Biochemist: The target is the signal recognition particle 9 kDa protein from Panagrolaimus, and the site spans several strands, nearby loops and the N-terminus. The binder is an antibody Fv, numbered sequentially along each chain.

Target sequence: MPYCLTFSDFEAAAKSLWSTASKKSPRLLLHYKNSGEIVFKVTDDISCFLFSTDQQTDLKNFEKLNIELMRMVVS

Starting design: VH: EVQLVESGGGLVQPGGSLRLSCAASGFPSNYLHIHWVRQAPGKGLEWVASIEDVFEETSYADSVKGRFTISADTSKNTAYLQMNSLRAEDTAVYYCARYGDDYSGGYFSLTGFGYWGQGTLVTVSS VL: DIQMTQSPSSLSASVGDRVTITCRASQSIDDVLAWYQQKPGKAPKLLIYSASTLQSGVPSRFSGSRSGTDFTLTISSLQPEDFATYYCQQGYDLPYTFGQGTKVEIK

Here is the predicted structure of the unmutated complex.
Amino acid sequence: MPYCLTFSDFEAAAKSLWSTASKKSPRLLLHYKNSGEIVFKVTDDISCFLFSTDQQTDLKNFEKLNIELMRMVVS
Amino acid sequence: EVQLVESGGGLVQPGGSLRLSCAASGFPSNYLHIHWVRQAPGKGLEWVASIEDVFEETSYADSVKGRFTISADTSKNTAYLQMNSLRAEDTAVYYCARYGDDYSGGYFSLTGFGYWGQGTLVTVSS
Amino acid sequence: DIQMTQSPSSLSASVGDRVTITCRASQSIDDVLAWYQQKPGKAPKLLIYSASTLQSGVPSRFSGSRSGTDFTLTISSLQPEDFATYYCQQGYDLPYTFGQGTKVEIK
């Protein structure tokens, strides 16, 4: 199954790519479908992980994750 | 059982068109990430194009840009390669291929191409 | 584009021999290198990914290693079924590129 089962699993994948394990510059992406489905993607163009949700709380969690990842780059 | 099946190959004149299909089975139907790789008779392997259908990301080799279009129908778990303005140098066996890893099981789920179809022959000849 | 230079282009060896095939990338590709085996009339079969990780179901006599931009596929004890052409492939940058292949012939 190409989608992470939980946001927590997606978050762990994102942190792993932002750590010293990433081989290329990673990025975080969001795609909003007309159906109301929201798809998150994290990738360094070598590995790719997806998470799908229709919950607004997951958007807030995505925003918090993005801020956390920016802090990891600065340190 | 995981399987990729190509179809649509044949004989075509230079300047002609052909559409190849890659039907995937045993994979999750809500995600399709397919690559086309070709092999000219007696030659090595050449990557041609790829599609990831959720974010609609496509990429092409320079040798086929503007002539080939890759697309997908997620509901049929099928990728397509529309080949226009065909040239003699496009003569090859065309394989579709997919990474072998299951994204749901790991955070680094990309491997080499673990799944390949058996190929379909395209011959471009006067 | 990243060029993959593979050597030798062909070799002959006896059953039981240790065989090495090398592949050099024209620029850094980290460890994002795969090895494939292809028999006549068949699709390629993945042997090694990420330079040194053995694909499931592949015999342990196959191994891969990396030194900078130089990559090696080793068959520790050549078997009759290992007659095939071997390709390396970088997956670091598009377009993905393959080495030109190494044909392994059994004496």
């Amino acid at each position: 199954m190409p989608y992470c089962l939980t946001f927590s699993d997606f978050e762990a994948a994102a942190k792993s790519l932002w750590s010293t394990a990433s081989k290329k510059s990673p990025r975080l992406l969001l795609h909003y479908k007309n159906s109301g489905e929201i798809v998150f993607k994290v990738t360094d163009d070598i590995s790719c992980f997806l998470f799908s949700t229709d919950q607004q709380t997951d958007l807030k969690n995505f925003e918090k994750l993005n801020i956390e990842l920016m802090r990891m780059v600065v340190s | 059982e995981v399987q990729l099946v190509e179809s649509g190959g044949g004989l075509v004149q230079p300047g002609g068109s052909l559409r190849l299909s890659c039907a995937a089975s045993g994979f999750p139907s809500n995600y399709l990430h397919i690559h086309w790789v070709r092999q000219a008779p007696g030659k090595g392997l050449e990557w041609v194009a790829s599609i990831e259908d959720v974010f609609e990301e496509t990429s092409y080799a320079d040798s086929v840009k503007g002539r080939f279009t890759i697309s997908a129908d997620t509901s049929k778990n099928t990728a397509y390669l529309q080949m226009n303005s065909l040239r003699a140098e496009d003569t090859a066996v065309y394989y579709c291929a997919r990474y072998g890893d299951d994204y749901s099981g790991g955070y680094f789920s990309l491997t080499g191409f673990g799944y390949w179809g058996q190929g379909t022959l395209v011959t471009v000849s006067s | 584009d990243i060029q993959m230079t593979q050597s030798p282009s062909s070799l002959s060896a006896s059953v039981g021999d240790r065989v090495t095939i090398t592949c050099r990338a024209s620029q850094s590709i980290d460890d994002v290198l795969a090895w494939y085996q292809q028999k006549p009339g068949k699709a390629p079969k993945l042997l090694i990914y990420s330079a040194s990780t053995l694909q499931s179901g592949v015999p342990s006599r196959f191994s891969g290693s990396r030194s900078g931009t130089d990559f090696t596929l080793t068959i520790s004890s050549l078997q009759p079924e290992d007659f095939a052409t071997y390709y390396c492939q970088q997956g670091y940058d598009l377009p993905y590129t393959f080495g030109q292949g190494t044909k392994v012939e059994i004496k």

Structural biologist: Every structure and binding change here is computed, not measured. I'll label binder residues heavy or light; the rest are the target's.

Biochemist: Does the first step, light G91D, leave the target bound more firmly?

Structural biologist: No, far less firmly, the prediction says. Light Gly91, in CDR-L3, only grazes Ile46, and with aspartate no reliable pose emerges. A charge may be hard to accommodate there.

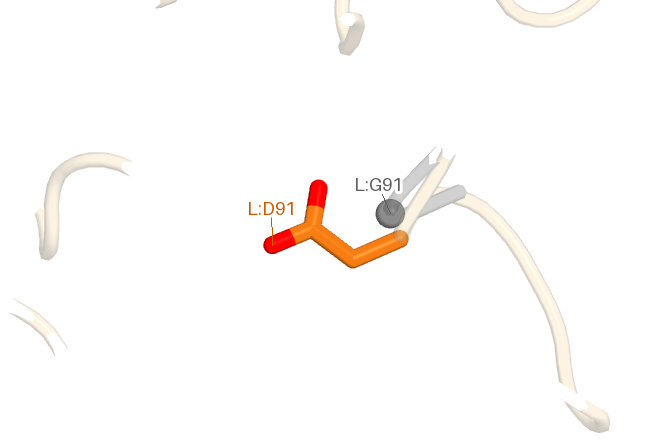
Light G91D overlaid on the earlier pose, with the old side chain gray, the new orange, and no target residue (blue in these close-ups) near enough to draw. Throughout, dashed lines are the polar contacts of just the one model drawn; a bond that most other predictions lack is treated as absent in the text.

Biochemist: Does binding survive light G91M intact?

Structural biologist: Yes, and it's predicted to improve, so we keep it. Methionine makes no lasting target contact, so any benefit is probably indirect, perhaps through support of neighboring loops.

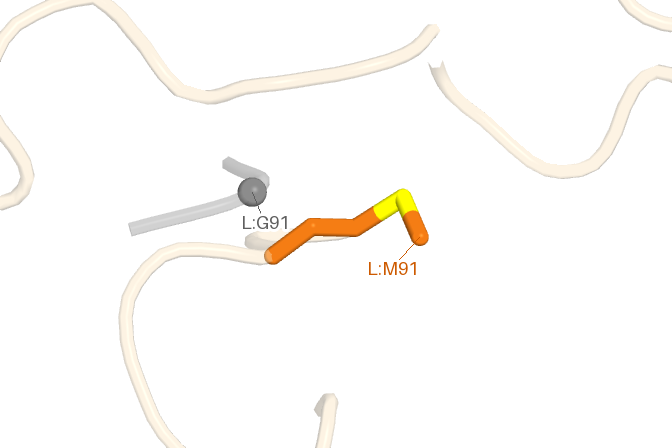
Light G91M, with no target residue near enough to draw.

Biochemist: Consider heavy N30W. Does it raise, lower or preserve binding?

Structural biologist: Lowers it, in the model. Heavy Asn30, in CDR-H1, lies against Tyr3 and hydrogen-bonds to it through backbone. Tryptophan touches Met1 and Tyr3 but loses that bond, and the extra bulk apparently doesn't compensate.

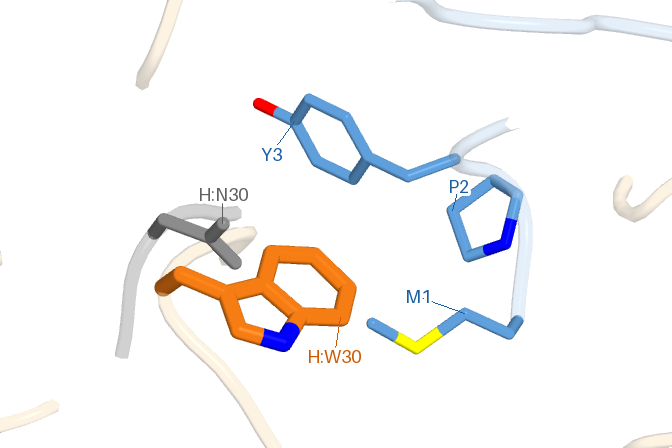
Heavy N30W beside target Met1, Pro2 and Tyr3.

Biochemist: Is heavy Y103N likely to make the binder stickier?

Structural biologist: No, it's predicted to be less sticky. Heavy Tyr103, in CDR-H3, rests on Met1, which the smaller, polar asparagine doesn't hold. Light Tyr92 also slips off Ile46, although heavy Tyr107 gains Ser47.

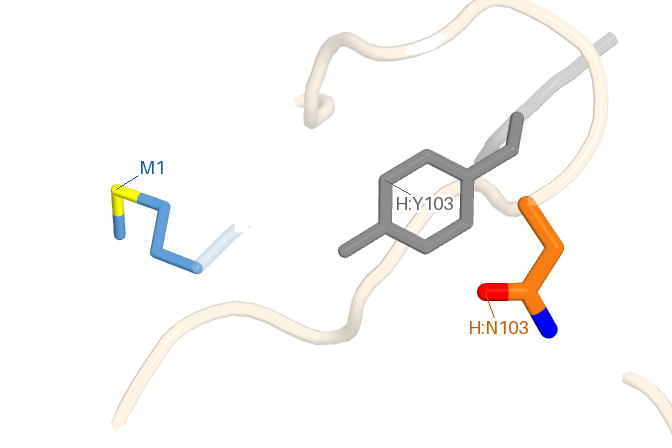
Heavy Y103N beside target Met1.

Biochemist: Where does light Y92Q stand against the best design so far?

Structural biologist: Far behind in predicted binding. Glutamine retains the backbone hydrogen bond to Lys24 but loses the tyrosine's packing against Lys24 and Ile46. That suggests the ring matters, offering a broad face to their nonpolar carbons.

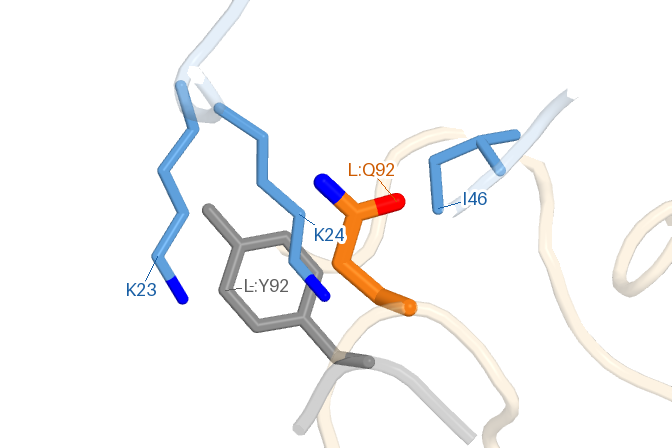
Light Y92Q near target Lys23, Lys24 and Ile46.

Biochemist: Does heavy Y103R together with light Y92Q give a firmer hold?

Structural biologist: No, a far weaker predicted one. Both tyrosines go, which touched Met1, Lys24 and Ile46, and no dependable pose remains. Light Y92Q is already costly alone, so I can't judge the arginine.

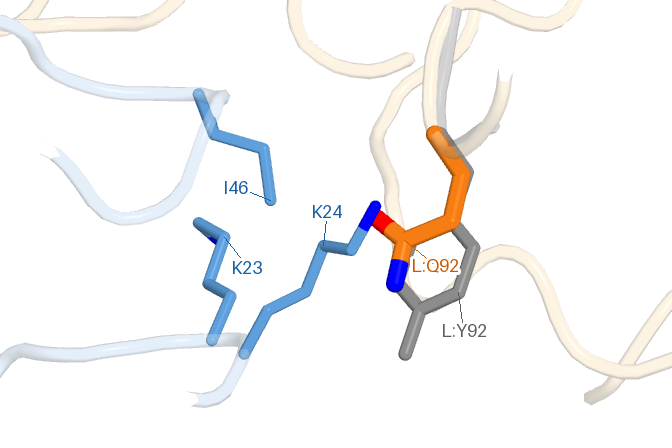
Light Y92Q overlaid on the earlier pose, near target Lys23, Lys24 and Ile46.

Biochemist: Does binding survive heavy V54E, S109N and L110M together?

Structural biologist: Yes, and the model has it improving, so all three carry forward. In CDR-H2, heavy Glu54 keeps valine's contacts with His31 and Val39, adding another hydrogen bond to His31 and a salt bridge to Lys33. In CDR-H3, heavy Met110 keeps leucine's hold on Ile46 and also reaches Asp45 and Cys48, while heavy Asn109 only brushes Ile46. Heavy Phe108 gains a backbone bond with Cys48, though heavy Asn30 leaves Tyr3. This step alone can't apportion credit.

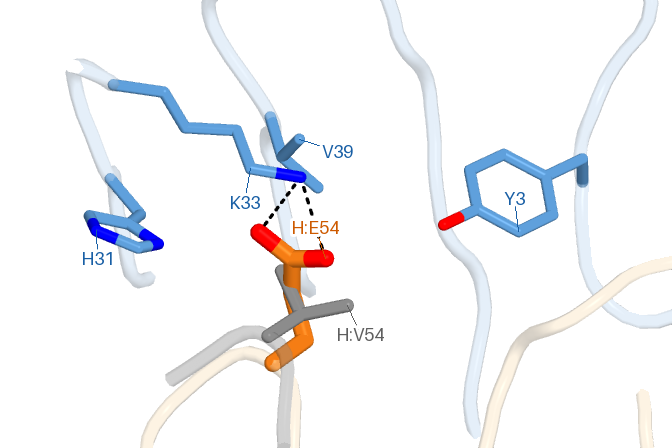
Heavy V54E among target Tyr3, His31, Lys33 and Val39.

Biochemist: Take heavy E54Q. Does binding rise, fall or hold?

Structural biologist: It's predicted to fall. Glutamine is similar in size but neutral: the Lys33 salt bridge becomes a hydrogen bond, and the Val39 contact and one His31 bond disappear. CDR-H3 also shifts off Cys48. I infer that the negative charge helps.

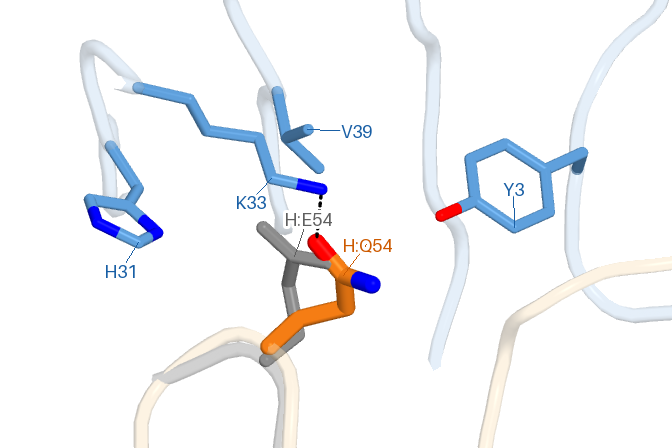
Heavy E54Q among target Tyr3, His31, Lys33 and Val39.

Biochemist: Is heavy Y103M likely to be stickier?

Structural biologist: No, much less sticky by prediction, with no trustworthy pose. The tyrosine only skims Met1 at this stage, so contacts don't explain the size of the loss. Its ring may help shape CDR-H3.

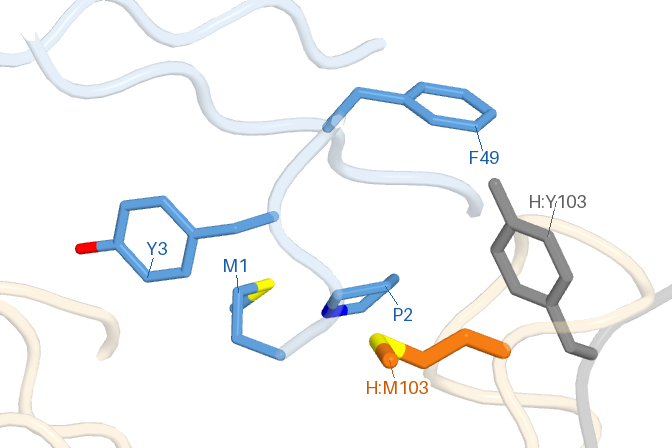
Heavy Y103M near target Met1, Pro2, Tyr3 and Phe49.

Biochemist: Where does heavy Y107G stand?

Structural biologist: Ahead in predicted binding, making it the best design so far. Tyrosine lay against Ser47 and Phe49, whereas glycine hardly touches Cys48 and Phe49. Less contact doesn't explain a gain, but glycine's flexibility and small size may let CDR-H3 settle better.

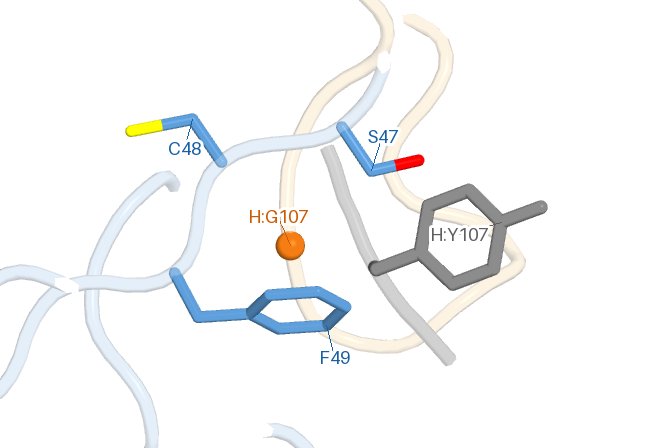
Heavy Y107G beside target Ser47, Cys48 and Phe49.

Biochemist: Do heavy G107Y and M110S leave the target more firmly bound?

Structural biologist: No, far less firmly in the model. Serine gives up methionine's packing on Asp45, Ile46 and Cys48, along with the backbone bond to Ile46. The restored tyrosine takes over the Pro2 contact and Cys48 bond from heavy Phe108, suggesting a displaced loop. Both swaps may contribute.

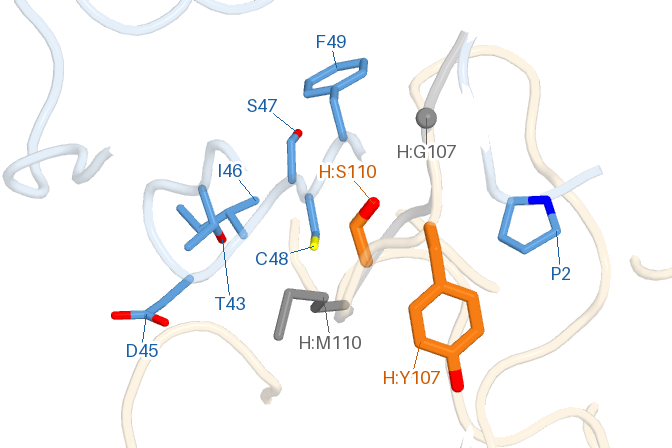
Heavy M110S and G107Y near target Pro2, Asp45, Ile46, Cys48 and Phe49.

Biochemist: Does binding come through heavy G107N intact?

Structural biologist: No, it's predicted to weaken sharply. Asparagine presses on Phe49, which glycine only grazed, and light Asp30 loses a salt bridge to Lys23. Tyrosine and asparagine both trail glycine, so this position seems better without a side chain.

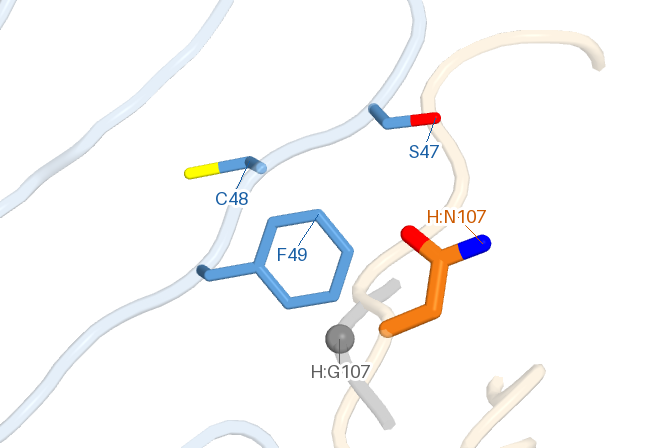
Heavy G107N beside target Ser47, Cys48 and Phe49.

Biochemist: Consider heavy E57D, F108Y and M110I. Is binding raised, lowered or preserved?

Structural biologist: Greatly lowered, by prediction. Heavy Glu57 in CDR-H2 bridges Arg27 and Lys41; aspartate, one carbon shorter, holds neither, and heavy Glu52 loses Lys41 too. Heavy Tyr108 keeps phenylalanine's contacts with Pro2 and Cys48, while heavy Ile110 loses Cys48. The missing salt bridges are plausible culprits, but aren't isolated.

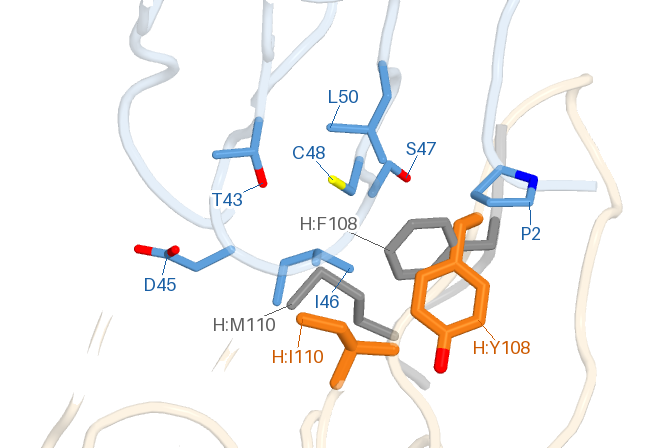
Heavy F108Y and M110I near target Pro2, Asp45, Ile46 and Cys48.

Biochemist: Is heavy M110I alone likely to be stickier?

Structural biologist: No, less sticky in the prediction, though the drop is smaller. Isoleucine keeps both packing and backbone bonding with Ile46 but loses Asp45 and Cys48. Methionine's longer, unbranched chain seems to span this patch better.

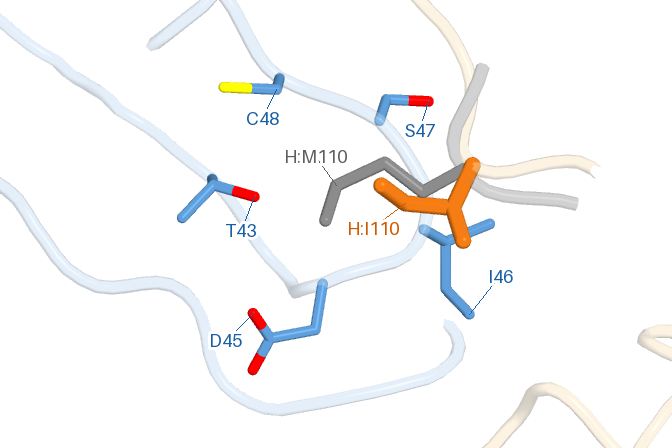
Heavy M110I near target Asp45, Ile46, Ser47 and Cys48.

Biochemist: Where does the variant with heavy F55L, E57R and G106P stand?

Structural biologist: Far behind in predicted binding, without a credible pose. Heavy Phe55 covered Leu29, Leu30, His31, Val39 and Lys41, a lot for leucine to replace. Arginine puts positive charge where glutamate paired with Arg27 and Lys41, and proline stiffens CDR-H3 near Cys4 and Phe49. Any of them could be responsible.

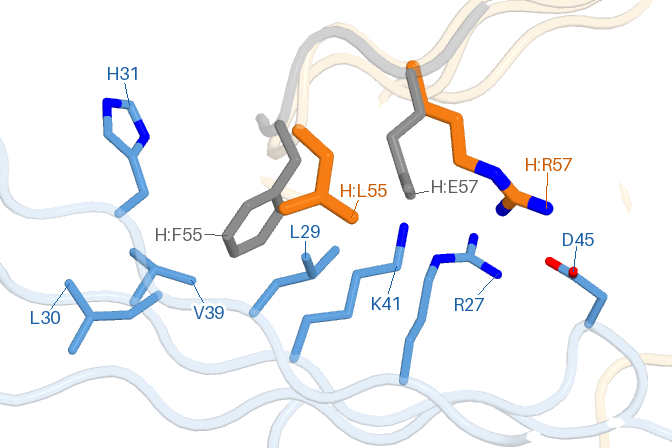
Heavy F55L and E57R overlaid on the earlier pose, near target Arg27, Leu29, His31, Val39 and Lys41.

Biochemist: Does heavy S29T bind the target more firmly?

Structural biologist: No, about as firmly, the model says, so serine stays. Threonine's extra methyl extends this CDR-H1 contact from Pro2 to Met1 and Tyr3, with no evident benefit.

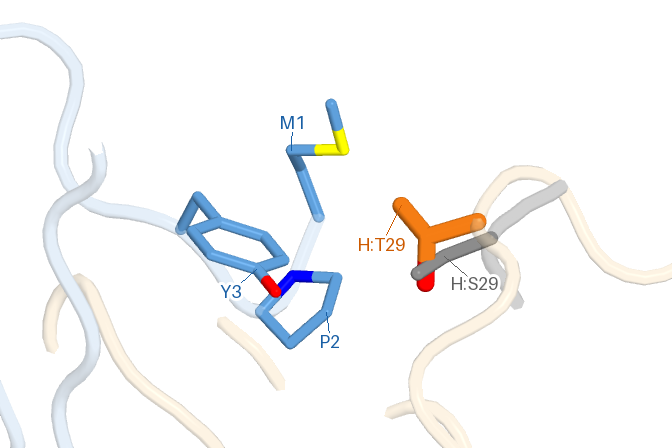
Heavy S29T beside target Met1, Pro2 and Tyr3.

Biochemist: Does binding survive heavy Y103G with G107Y?

Structural biologist: No, predicted binding drops steeply. Heavy Gly103 abandons the tyrosine's contacts with Met1 and Pro2, while heavy Tyr107 leans on Phe49 again. Moving the ring along the loop evidently doesn't replace it, consistent with earlier swaps at both positions.

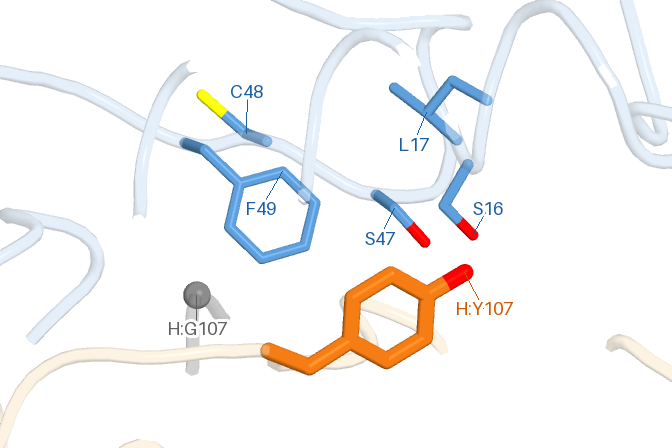
Heavy G107Y near target Ser47, Cys48 and Phe49.

Biochemist: Consider heavy N109H with T111D. Do they raise, lower or preserve binding?

Structural biologist: They raise it in the model, and both stay. Before and after, heavy position 109 only brushes Ile46 and Ser47, and 111 only Ile46. Elsewhere, CDR-H1 gains contacts with Met1, Pro2 and Tyr3, while heavy Tyr103 leaves Met1 and Pro2 and heavy Glu52 loses Lys41. The effect looks indirect, and neither swap can be singled out.

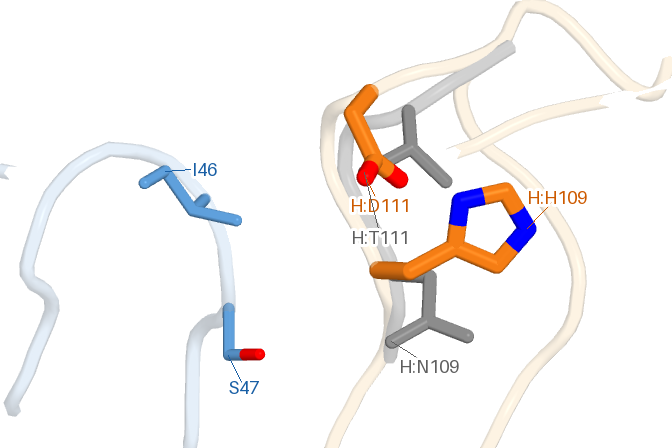
Heavy N109H and T111D near target Ile46 and Ser47.

Biochemist: Which design is best overall?

Structural biologist: That last one, carrying light G91M and heavy V54E, Y107G, S109H, L110M and T111D. It's predicted to bind far better than the start, with a confidently modelled interface.

Final design: VH: EVQLVESGGGLVQPGGSLRLSCAASGFPSNYLHIHWVRQAPGKGLEWVASIEDEFEETSYADSVKGRFTISADTSKNTAYLQMNSLRAEDTAVYYCARYGDDYSGGGFHMDGFGYWGQGTLVTVSS VL: DIQMTQSPSSLSASVGDRVTITCRASQSIDDVLAWYQQKPGKAPKLLIYSASTLQSGVPSRFSGSRSGTDFTLTISSLQPEDFATYYCQQMYDLPYTFGQGTKVEIK

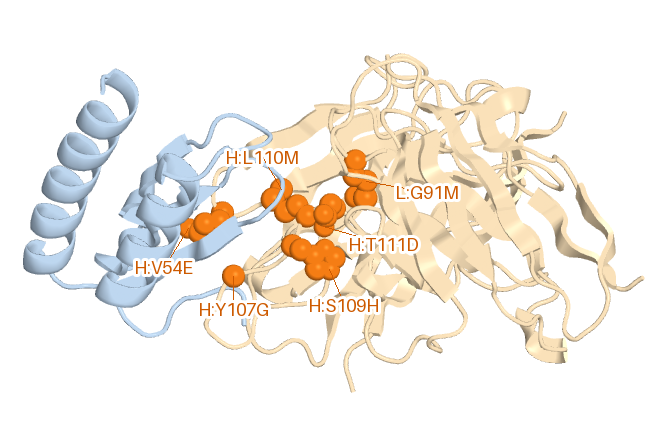
The final complex, with target pale blue, binder pale orange, and side chains differing from the start as orange spheres.

Biochemist: So what does this target want from a binder?

Structural biologist: The predictions favor acids that reach its basic residues: heavy Glu54 for Lys33, heavy Glu57 for Arg27 and Lys41, and light Asp31 and Asp93 for Lys23 and Lys24, although only Glu54 has its charge tested alone. They favor rings at light 92, against Lys24, and heavy 103, which ends up on Ser47 and Phe49. Heavy Phe55 covers the strands around Leu29 and Val39.

In CDR-H3, heavy Phe108 and Met110 bond backbone to backbone with Cys48 and Ile46, with a long, flexible side chain preferred at 110. Glycine suits heavy 107, finally bonding through its backbone with Met1 and Pro2, and methionine suits light 91.

They argue against aspartate at light 91, tryptophan at heavy 30, side chains at heavy 107, neutralizing heavy Glu54, shortening heavy Met110, and giving up either of those tyrosines.